Reading a nanobody interface with chloramphenicol O-acetyltransferase

The surface this nanobody covers is a mostly helical patch of chloramphenicol O-acetyltransferase from Alteromonadales, where aromatic and aliphatic side chains lie among polar ones. All structures and binding outcomes here are computed predictions, with no affinity measurements behind them.

Target sequence: MKKIELSSWHRKEHFEFYTSFKQPFFNVCGTVDVTKPLNYCKENQLSFFICSLFLLGYTANQIEPFRLRINNNEVDIHDELEISCTVLNNDESFSFCEFGGCKNFDIFYQRATQQLAQVKNGYKSLTSSNNIDNKIFCSVLPWLHFTSFSHAQKQDEHDSVPRIVMGKYKKNHNEIAMPVSVEVHHALVDGLHVGQYFEKLQQNFDDFFDQ

Starting nanobody: QVQLQESGGGLVQAGGSLRLSCAASGSIFTFFMSGWYRQAPGKEREFVAGIYLIRTREYADSVKGRFTISRDNAKNTVYLQMNSLKPEDTAVYYCAVQNPTSVTSLTFGVSSFEYWGQGTQVTVSS

Modelled complex:
């Protein structure tokens, strides 16, 4: 974990501008063609949910602004992001699951499988991790192929963690599209970086499992 | 209920090659960890090669560069390609696999594996 040198950072003025906002997060929704990873998961008996979560975080790790976090008017840069995801319990309430680092797929998949098995066996947790600095908050809205999205806003001081939501995928002819909502802190991330995120995300969805 | 069928062992001259296969039957899961161990007469069982779910691999130092582990998840099969074989590679080779829902360790220790094959003999003549 390193710090950004604010005095020489080209975004210093933008950082100071947006940290004064009461609601500094913005949201962009797009779609991802998930045809290839869906077929791969079927052929290899893998969970598409876990594979998709990995790719969301893996992609975020490749884009430096997504690894930035606000800490007491300073900006930290993290090397590896960790996925924290809401998961539906048997009684239709939610638990938080800590799926861990998103650089190594094999390790991520094993950890996610263990966490999901605990929820299936009745373990519930409303407690998110104590350390949120290097997190990406993920969730699934499996009932809706959404075209736009907005989150209920939490306490806004010092929270700069990205929120990424997957929706219900929909099949059209030879393609299967899944909506993805990306919500990020504007002091750290611009529209350009979200555009780069979606471009790289599609690349990873197409290519990660082909290698 | 899970059964492992090993094949491909045999007698080979030093410098030769063999390919071991381990087919799993009775499994409804893709295994998280798969590996090969070997046991020579009078020695303890030792790790040879391991592969995680799709691509991460580990090898014993004594076989690096000569042996390659691979897997085909659609066929529930693990392979060990053994090249440049030496007499000291002579051993019974065992396949091992782990169910992802009951993983207790992320290391390739013997205790990490729930299912073991019966072993196949590899003999390398000098």
């Amino acid at each position: 974990m390193k710090k950004i040198e604010l005095s020489s950072w080209h975004r210093k003025e933008h950082f100071e501008f947006y940290t004064s906002f009461k609601q500094p997060f913005f949201n962009v929704c797009g779609t991802v063609d998930v045809t290839k990873p869906l077929n791969y998961c079927k052929e290899n008996q893998l969970s598409f949910f876990i594979c998709s979560l990995f790719l969301l975080g893996y992609t975020a790790n490749q884009i430096e602004p997504f690894r930035l976090r606000i800490n007491n008017n300073e900006v930290d840069i993290h090397d590896e992001l960790e996925i924290s995801c809401t998961v539906l319990n048997n009684d239709e309430s939610f638990s938080f699951c800590e799926f861990g680092g998103c650089k190594n797929f094999d390790i991520f998949y094993q950890r996610a499988t263990q966490q999901l098995a605990q929820v299936k066996n009745g373990y519930k947790s409303l407690t998110s991790s104590n350390n949120i600095d290097n997190k990406i908050f993920c969730s699934v809205l499996p009932w809706l192929h959404f075209t736009s999205f907005s989150h209920a806003q939490k306490q806004d001081e010092h929270d700069s963690v990205p929120r990424i939501v997957m929706g219900k995928y929909k099949k059209n002819h030879n393609e299967i599209a899944m909506p993805v909502s990306v919500e990020v802190h504007h002091a750290l991330v611009d529209g350009l970086h979200v555009g780069q995120y979606f471009e790289k995300l599609q690349q990873n969805f197409d290519d990660f499992f082909d290698q | 209920q899970v059964q492992l069928q090993e094949s491909g062992g045999g007698l080979v001259q030093a410098g030769g090659s063999l390919r071991l296969s381990c087919a799993a039957s009775g499994s409804i899961f893709t295994f998280f960890m798969s590996g090969w161990y070997r046991q020579a007469p009078g020695k303890e069982r030792e790790f040879v090669a391991g592969i995680y779910l799709i691509r991460t691999r580990e090898y014993a130092d004594s076989v690096k560069g000569r042996f390659t582990i691979s897997r085909d998840n659609a066929k529930n099969t693990v392979y060990l390609q053994m090249n440049s074989l030496k007499p000291e590679d002579t051993a019974v080779y065992y396949c091992a696999v782990q169910n992802p829902t009951s993983v207790t360790s992320l290391t390739f220790g013997v205790s990490s594996f729930e299912y073991w094959g019966q072993g196949t003999q590899v003999t390398v003549s000098s």

Residues are numbered sequentially along each chain, rather than by an antibody scheme. At the start, the binder's CDR2 loop lies against target Asp106 and nearby hydrophobic residues, while CDR1 and CDR3 both reach target Gln110. Each variant carries one or two swaps in the binder and is compared with the baseline, the best design up to that point.

1. T101S removes a methyl group from CDR3's Thr101, which has no lasting contact with the target. Is it likely to strengthen binding? Prediction: No, it is probably neutral, and the starting design remains the baseline. Serine makes no stable contact either. Binder Val103 loses touch with target Gln110, apparently at little cost.

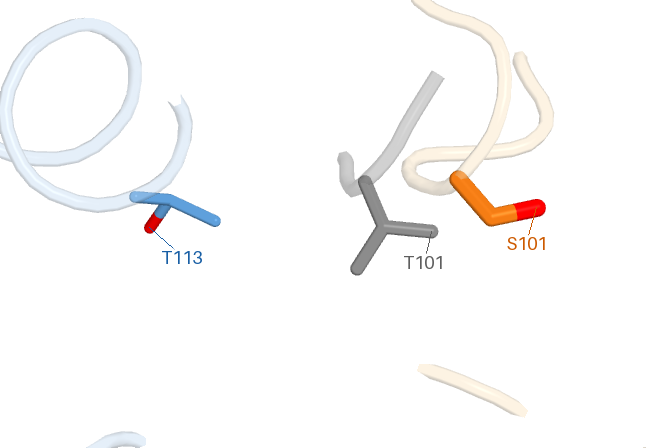
T101S near target Thr113, with the old side chain in gray, the new one in orange and the target in blue. Dashes in these pictures mark polar contacts in a single prediction; the text follows the consensus of the predictions, so the two can differ.

2. I28V shortens a CDR1 residue that grazes target Gln45, while L53I reshapes a CDR2 residue resting on target Leu46 and Tyr109. Does the pair leave binding unchanged? Prediction: No, binding goes up, and both swaps enter the baseline. Val28 stays off the target. Ile53 keeps leucine's partners, adds target Phe105 and Asp106, and hydrogen-bonds to Asp106 through its backbone. Binder Asn73 gains a backbone hydrogen bond to target Gln45, though Val103 leaves Gln110. A closer CDR2 fit is plausible, but neither swap is tested alone.

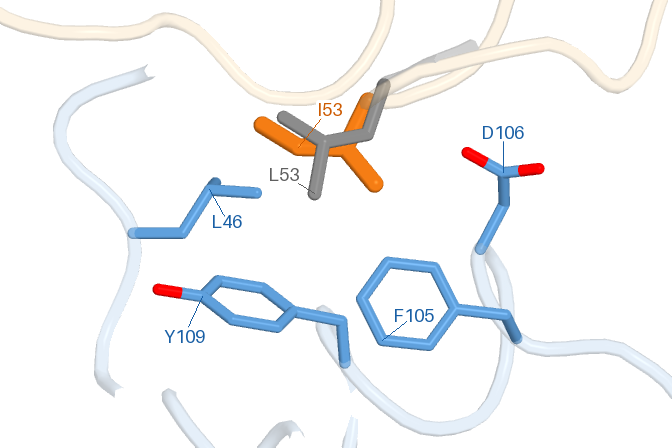
L53I with target Leu46, Phe105, Asp106 and Tyr109.

3. F32W enlarges the CDR1 ring that lies against target Tyr109, Gln110 and Thr113. How should this variant rank against the baseline? Prediction: Far below it. The binder has no reliable placement, so no new contacts can be read. Tryptophan's double ring may be too bulky for a space that accommodates phenylalanine.

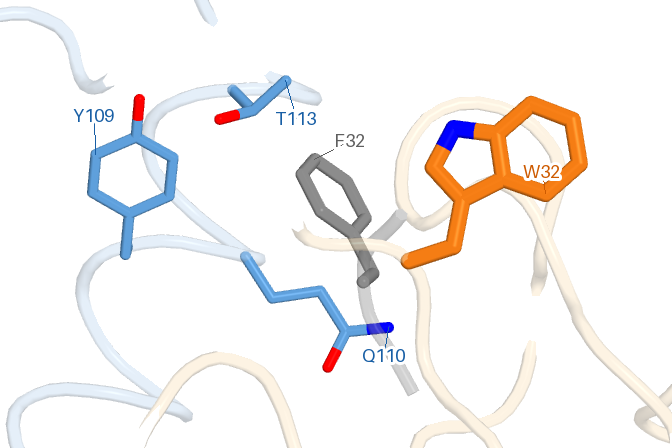
F32W with target Tyr109, Gln110 and Thr113.

4. P100I replaces a CDR3 proline that only brushes target Thr113. What happens to binding? Prediction: It likely rises sharply, and this variant becomes the baseline. Ile100 settles against target Tyr109, Gln110 and Thr113, with a backbone hydrogen bond to Gln110. Isoleucine offers both a projecting hydrophobic side chain and the backbone NH that proline lacks, and either could help. Elsewhere, binder Val103 regains Gln110 and Ala74 forms a backbone hydrogen bond to target Gln45, while Thr30 releases target Asn44 and Ile53 leaves Leu46 and Phe105.

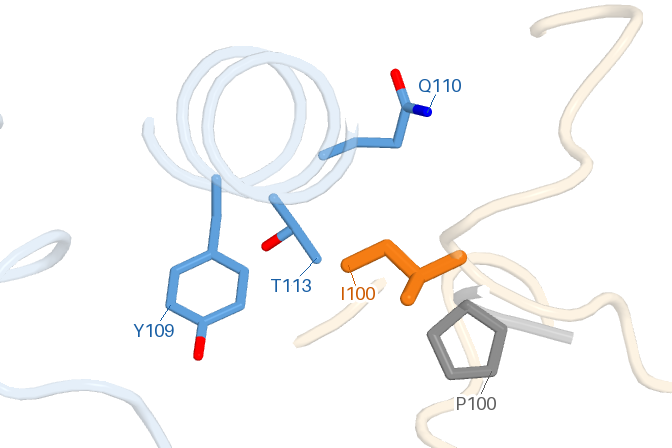
P100I with target Tyr109, Gln110 and Thr113.

5. I54T puts a smaller, polar residue in CDR2, where Ile54 touches target Phe105 and Phe209 and makes a backbone hydrogen bond to Asp106. Does it leave binding intact? Prediction: No, it badly impairs binding, so Ile54 stays. The complex cannot be modelled with confidence. Threonine branches like isoleucine, but its hydroxyl is probably a poor partner for these nonpolar rings.

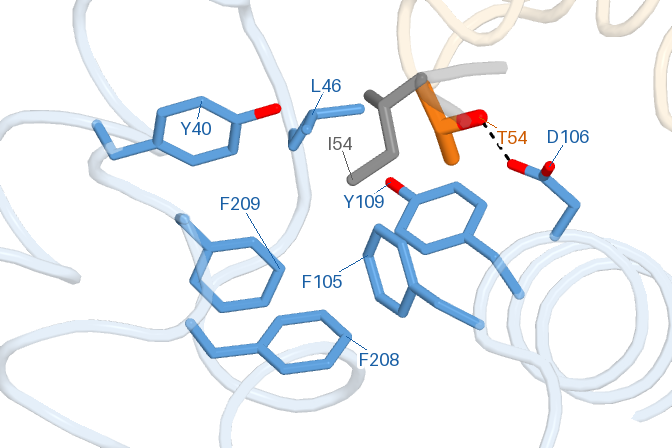
I54T with target residues including Phe105, Asp106 and Phe209.

6. I100P and T101R change neighbors in CDR3. Ile100 covers target Tyr109, Gln110 and Thr113, whereas Thr101 skims Thr113 and Gln114. If the binder carried both swaps, would binding get stronger? Prediction: No, it would weaken greatly, and the baseline stands. Neither new residue holds onto the target, and binder Phe32 trades target Asp106 for Tyr109 and Thr113. Restoring proline probably undoes the earlier gain, although arginine's share of the loss is unknown.

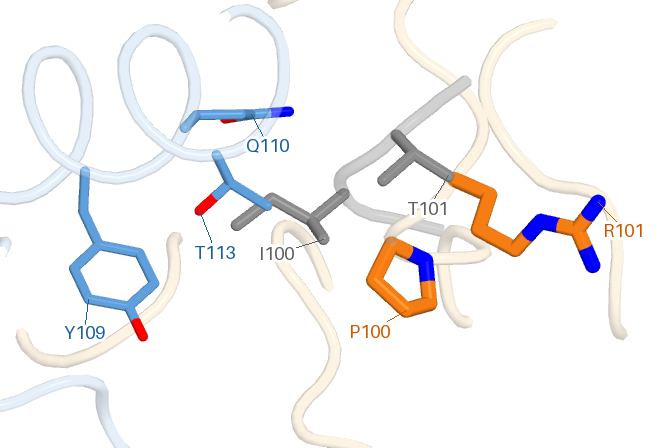
I100P and T101R with target Tyr109, Gln110 and Thr113.

7. Y52T removes the CDR2 ring that leans on target Asp106. Is it likely to strengthen binding? Prediction: No, it probably weakens it severely, so Tyr52 is kept. No dependable binding arrangement emerges. Tyrosine's modest contact hardly explains so large a loss; the ring may also support the shape of the loop.

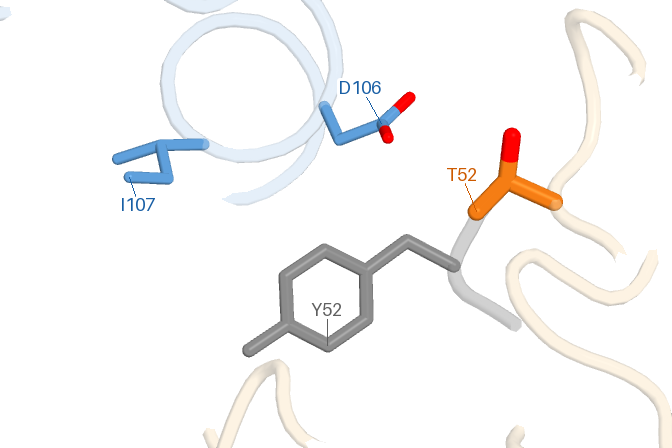
Y52T with target Asp106 and Ile107.

8. I53V trims one carbon from CDR2's Ile53, which touches target Asp106 and Tyr109 and has a backbone hydrogen bond to Asp106. Does it leave binding unchanged? Prediction: No, binding drops steeply, and the baseline keeps isoleucine. Valine preserves the interactions with Asp106 but loses Tyr109. Leucine and isoleucine both reach that ring, suggesting that length matters here as well as hydrophobicity.

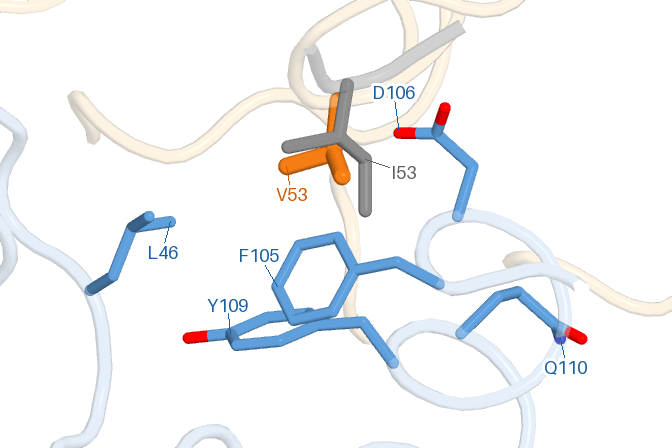
I53V with target residues including Asp106 and Tyr109.

9. T56G strips the side chain from CDR2's Thr56, which hydrogen-bonds to target Asp106 through both its hydroxyl and its backbone. Where should this variant rank? Prediction: Below the baseline, which retains threonine. Glycine keeps only the backbone bond. The missing hydroxyl, a good donor to a carboxylate, likely accounts for the loss, perhaps along with added loop flexibility.

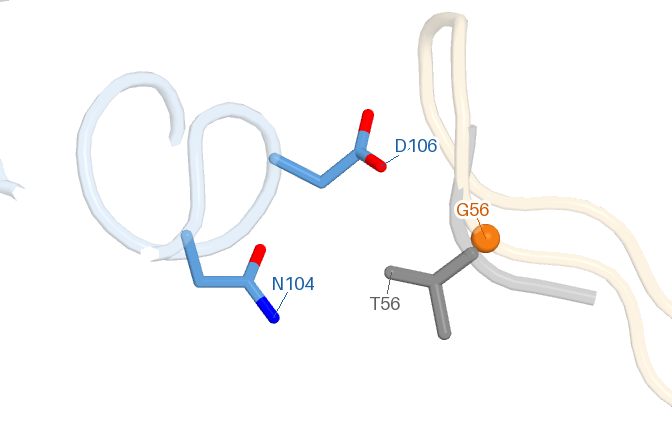
T56G with target Asn104 and Asp106.

10. R55P alters CDR2's Arg55, whose backbone hydrogen-bonds to target Asp106 while its side chain lies against Phe208 and bonds to that residue's backbone. What happens to binding? Prediction: It likely falls a long way, leaving the baseline as it is. The binder's position becomes uncertain. Proline cannot donate a backbone hydrogen bond and has little reach toward Phe208, and it may also distort the loop.

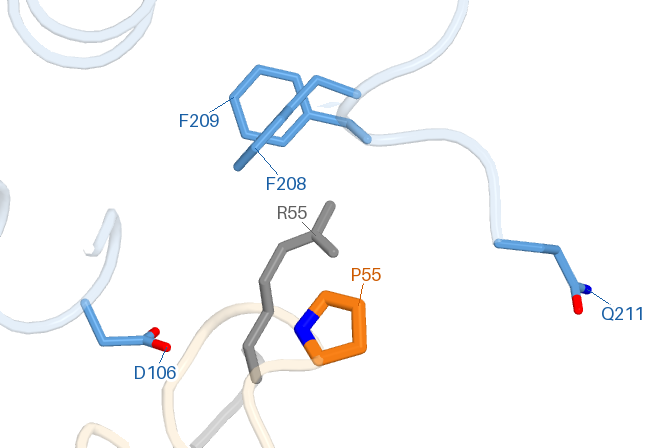
R55P with target Asp106, Phe208, Phe209 and Gln211.

11. R55N and I100Q introduce polar amides into CDR2 and CDR3. Arg55 engages target Asp106 and Phe208, and Ile100 meets Tyr109, Gln110 and Thr113. Do these swaps leave binding intact? Prediction: No, they seriously impair it, and neither is kept. Modelling yields no trustworthy complex. Asparagine may be too short for Phe208, or glutamine too polar beside Tyr109, but their effects cannot be separated.

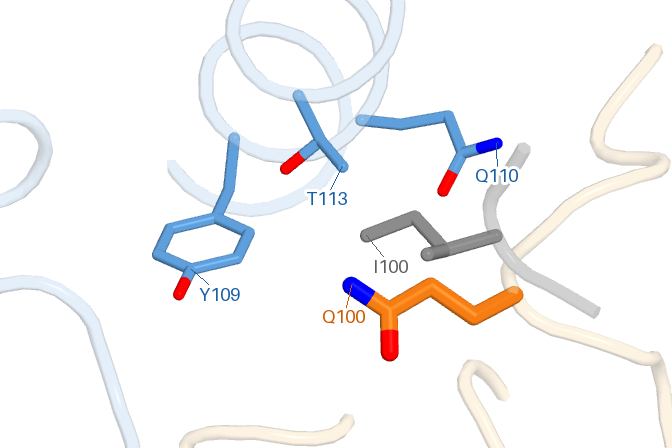
I100Q with target Tyr109, Gln110 and Thr113.

12. T56P returns to the CDR2 threonine whose side chain and backbone both bond to target Asp106. If the binder carried proline there, would binding get stronger? Prediction: No, it would become much weaker, so Thr56 remains. The variant finds no convincing seat on the target. Proline lacks both the hydroxyl and the backbone NH, which may explain why it fares worse than glycine.

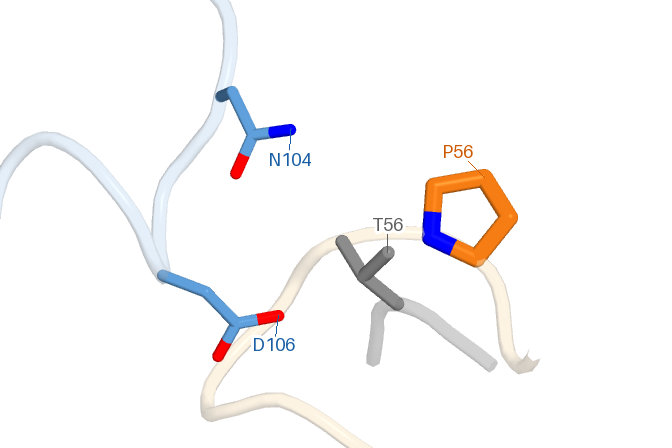
T56P, with the variant laid onto the earlier design's pose, beside target Asn104 and Asp106.

13. F32I replaces the CDR1 ring now touching target Asp106 and Gln110, while R55Y replaces the CDR2 arginine at target Asp106 and Phe208. Is the pair likely to strengthen binding? Prediction: No, it probably weakens it greatly, and the baseline holds. The modelled placement is too doubtful to show contacts. Losing the flat ring at 32 could be enough, so this says little about tyrosine at 55 alone.

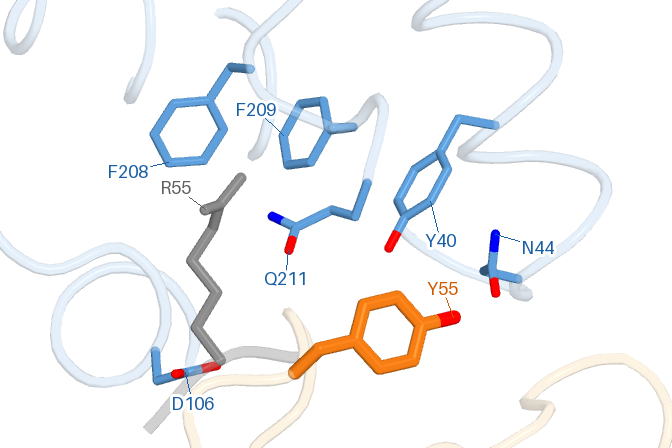
R55Y with target residues including Asp106, Phe208 and Phe209.

14. I100R puts a long, charged side chain where CDR3's isoleucine meets target Tyr109, Gln110 and Thr113. Does it leave binding unchanged? Prediction: No, binding goes down markedly, so Ile100 stays. The binder sits differently, and Arg100 hydrogen-bonds to the backbone of target Gln45 instead. New contacts, including binder Thr56 with target Asn104, apparently cannot replace a compact hydrophobic residue against the helix.

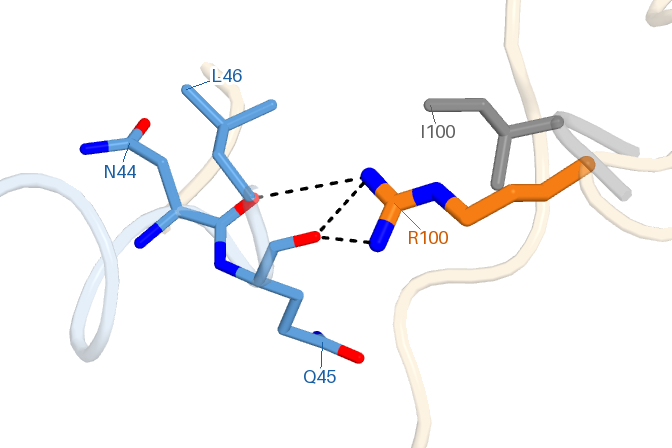
I100R, with the old binder laid onto the new pose, beside target Asn44, Gln45 and Leu46.

15. Y52M and I54S both change CDR2, where Tyr52 rests on target Asp106 and Ile54 against Phe105 and Phe209. How should this variant rank? Prediction: Far below the baseline, so both swaps are dropped. Met52 still touches Asp106 and Ser54 adds a side-chain hydrogen bond to it, but position 54 loses both rings. The binder moves, taking Ile53 off target Asp106 and Tyr109. Lost hydrophobic contact would fit the I54T result, though methionine may contribute.

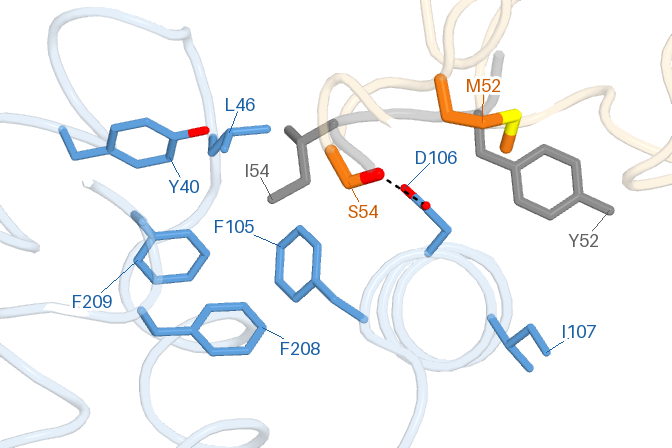
I54S and Y52M with target residues including Phe105, Asp106 and Phe209.

16. R55F exchanges charge for an aromatic ring at the CDR2 position that contacts target Phe208 and hydrogen-bonds to its backbone and to Asp106. What happens to binding? Prediction: It likely goes up, and this variant becomes the baseline. Phe55 nestles against target Phe105, Asp106, Phe208 and Phe209, keeping its backbone bond to Asp106. Binder Ile54 trades Phe209 for target Tyr40 and Leu46. Broader nonpolar contact seems to outweigh the loss of arginine's bond to Phe208 and of the backbone bonds from binder Ile53 and Ala74.

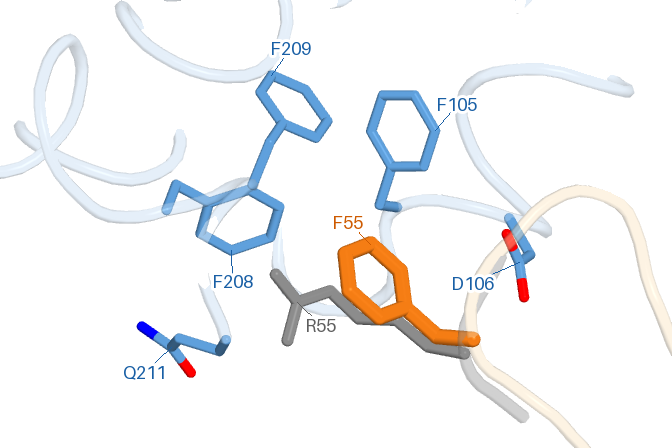
R55F with target residues including Phe105, Asp106, Phe208 and Phe209.

17. F32T places a small polar residue where CDR1's phenylalanine meets target Asp106 and Gln110. Does it leave binding intact? Prediction: No, it impairs binding heavily, and Phe32 stays. Threonine makes no persistent contact, and binder Ile100 loses its backbone bond to Gln110. Gains elsewhere, such as binder Val103 bonding to target Gln114, seem not to compensate. Together with F32W, this suggests that the site suits a ring of phenylalanine's size.

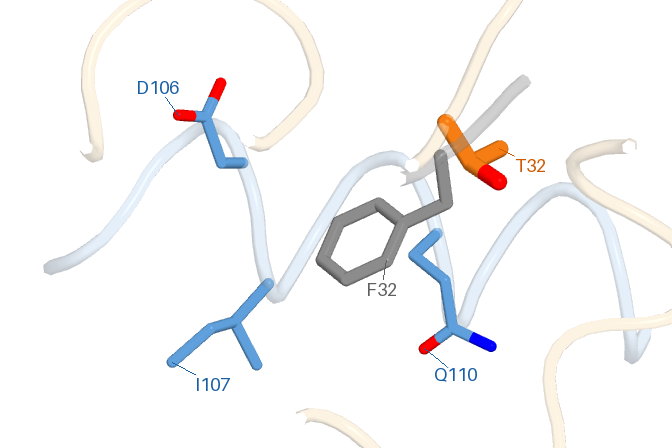
F32T with target Asp106, Ile107 and Gln110.

The best design overall is variant 16, carrying I28V, L53I, R55F and P100I. Its modelled interface is confident, and it is predicted to bind far better than the starting nanobody.

Final sequence: QVQLQESGGGLVQAGGSLRLSCAASGSVFTFFMSGWYRQAPGKEREFVAGIYIIFTREYADSVKGRFTISRDNAKNTVYLQMNSLKPEDTAVYYCAVQNITSVTSLTFGVSSFEYWGQGTQVTVSS

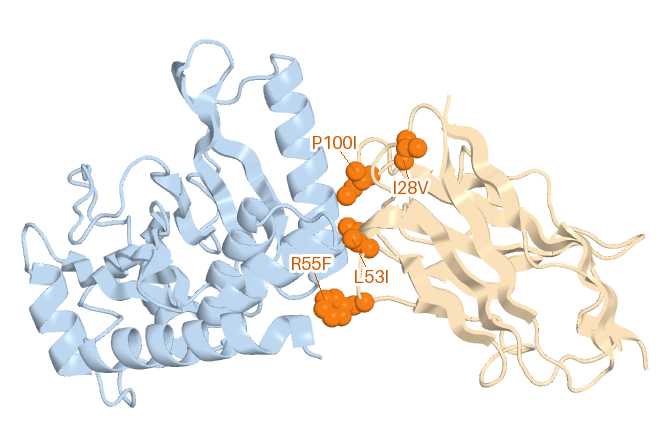
The whole final complex, with the target in pale blue, the binder in pale orange and side chains that differ from the start as orange spheres.

Against this target, the predictions favor a CDR2 that combines hydrogen bonding with hydrophobic cover. The backbone of binder positions 54 to 56 and the Thr56 hydroxyl hold target Asp106, with Tyr52 alongside. Binder Ile53 reaches target Tyr109, Ile54 covers Tyr40, Leu46 and Phe105, and Phe55 meets the aromatic cluster of Phe105, Phe208 and Phe209. Outside CDR2, they favor phenylalanine at 32 against target Asp106 and Gln110, and isoleucine at 100 against Tyr109, Gln110 and Thr113. Position 101 tolerates serine.

The predictions argue against proline at 55, 56 or 100, arginine at 100, and small polar residues at 32, 52 or 54. They also disfavor shortening Ile53, removing the Thr56 side chain or enlarging Phe32, even when the replacement is chemically similar.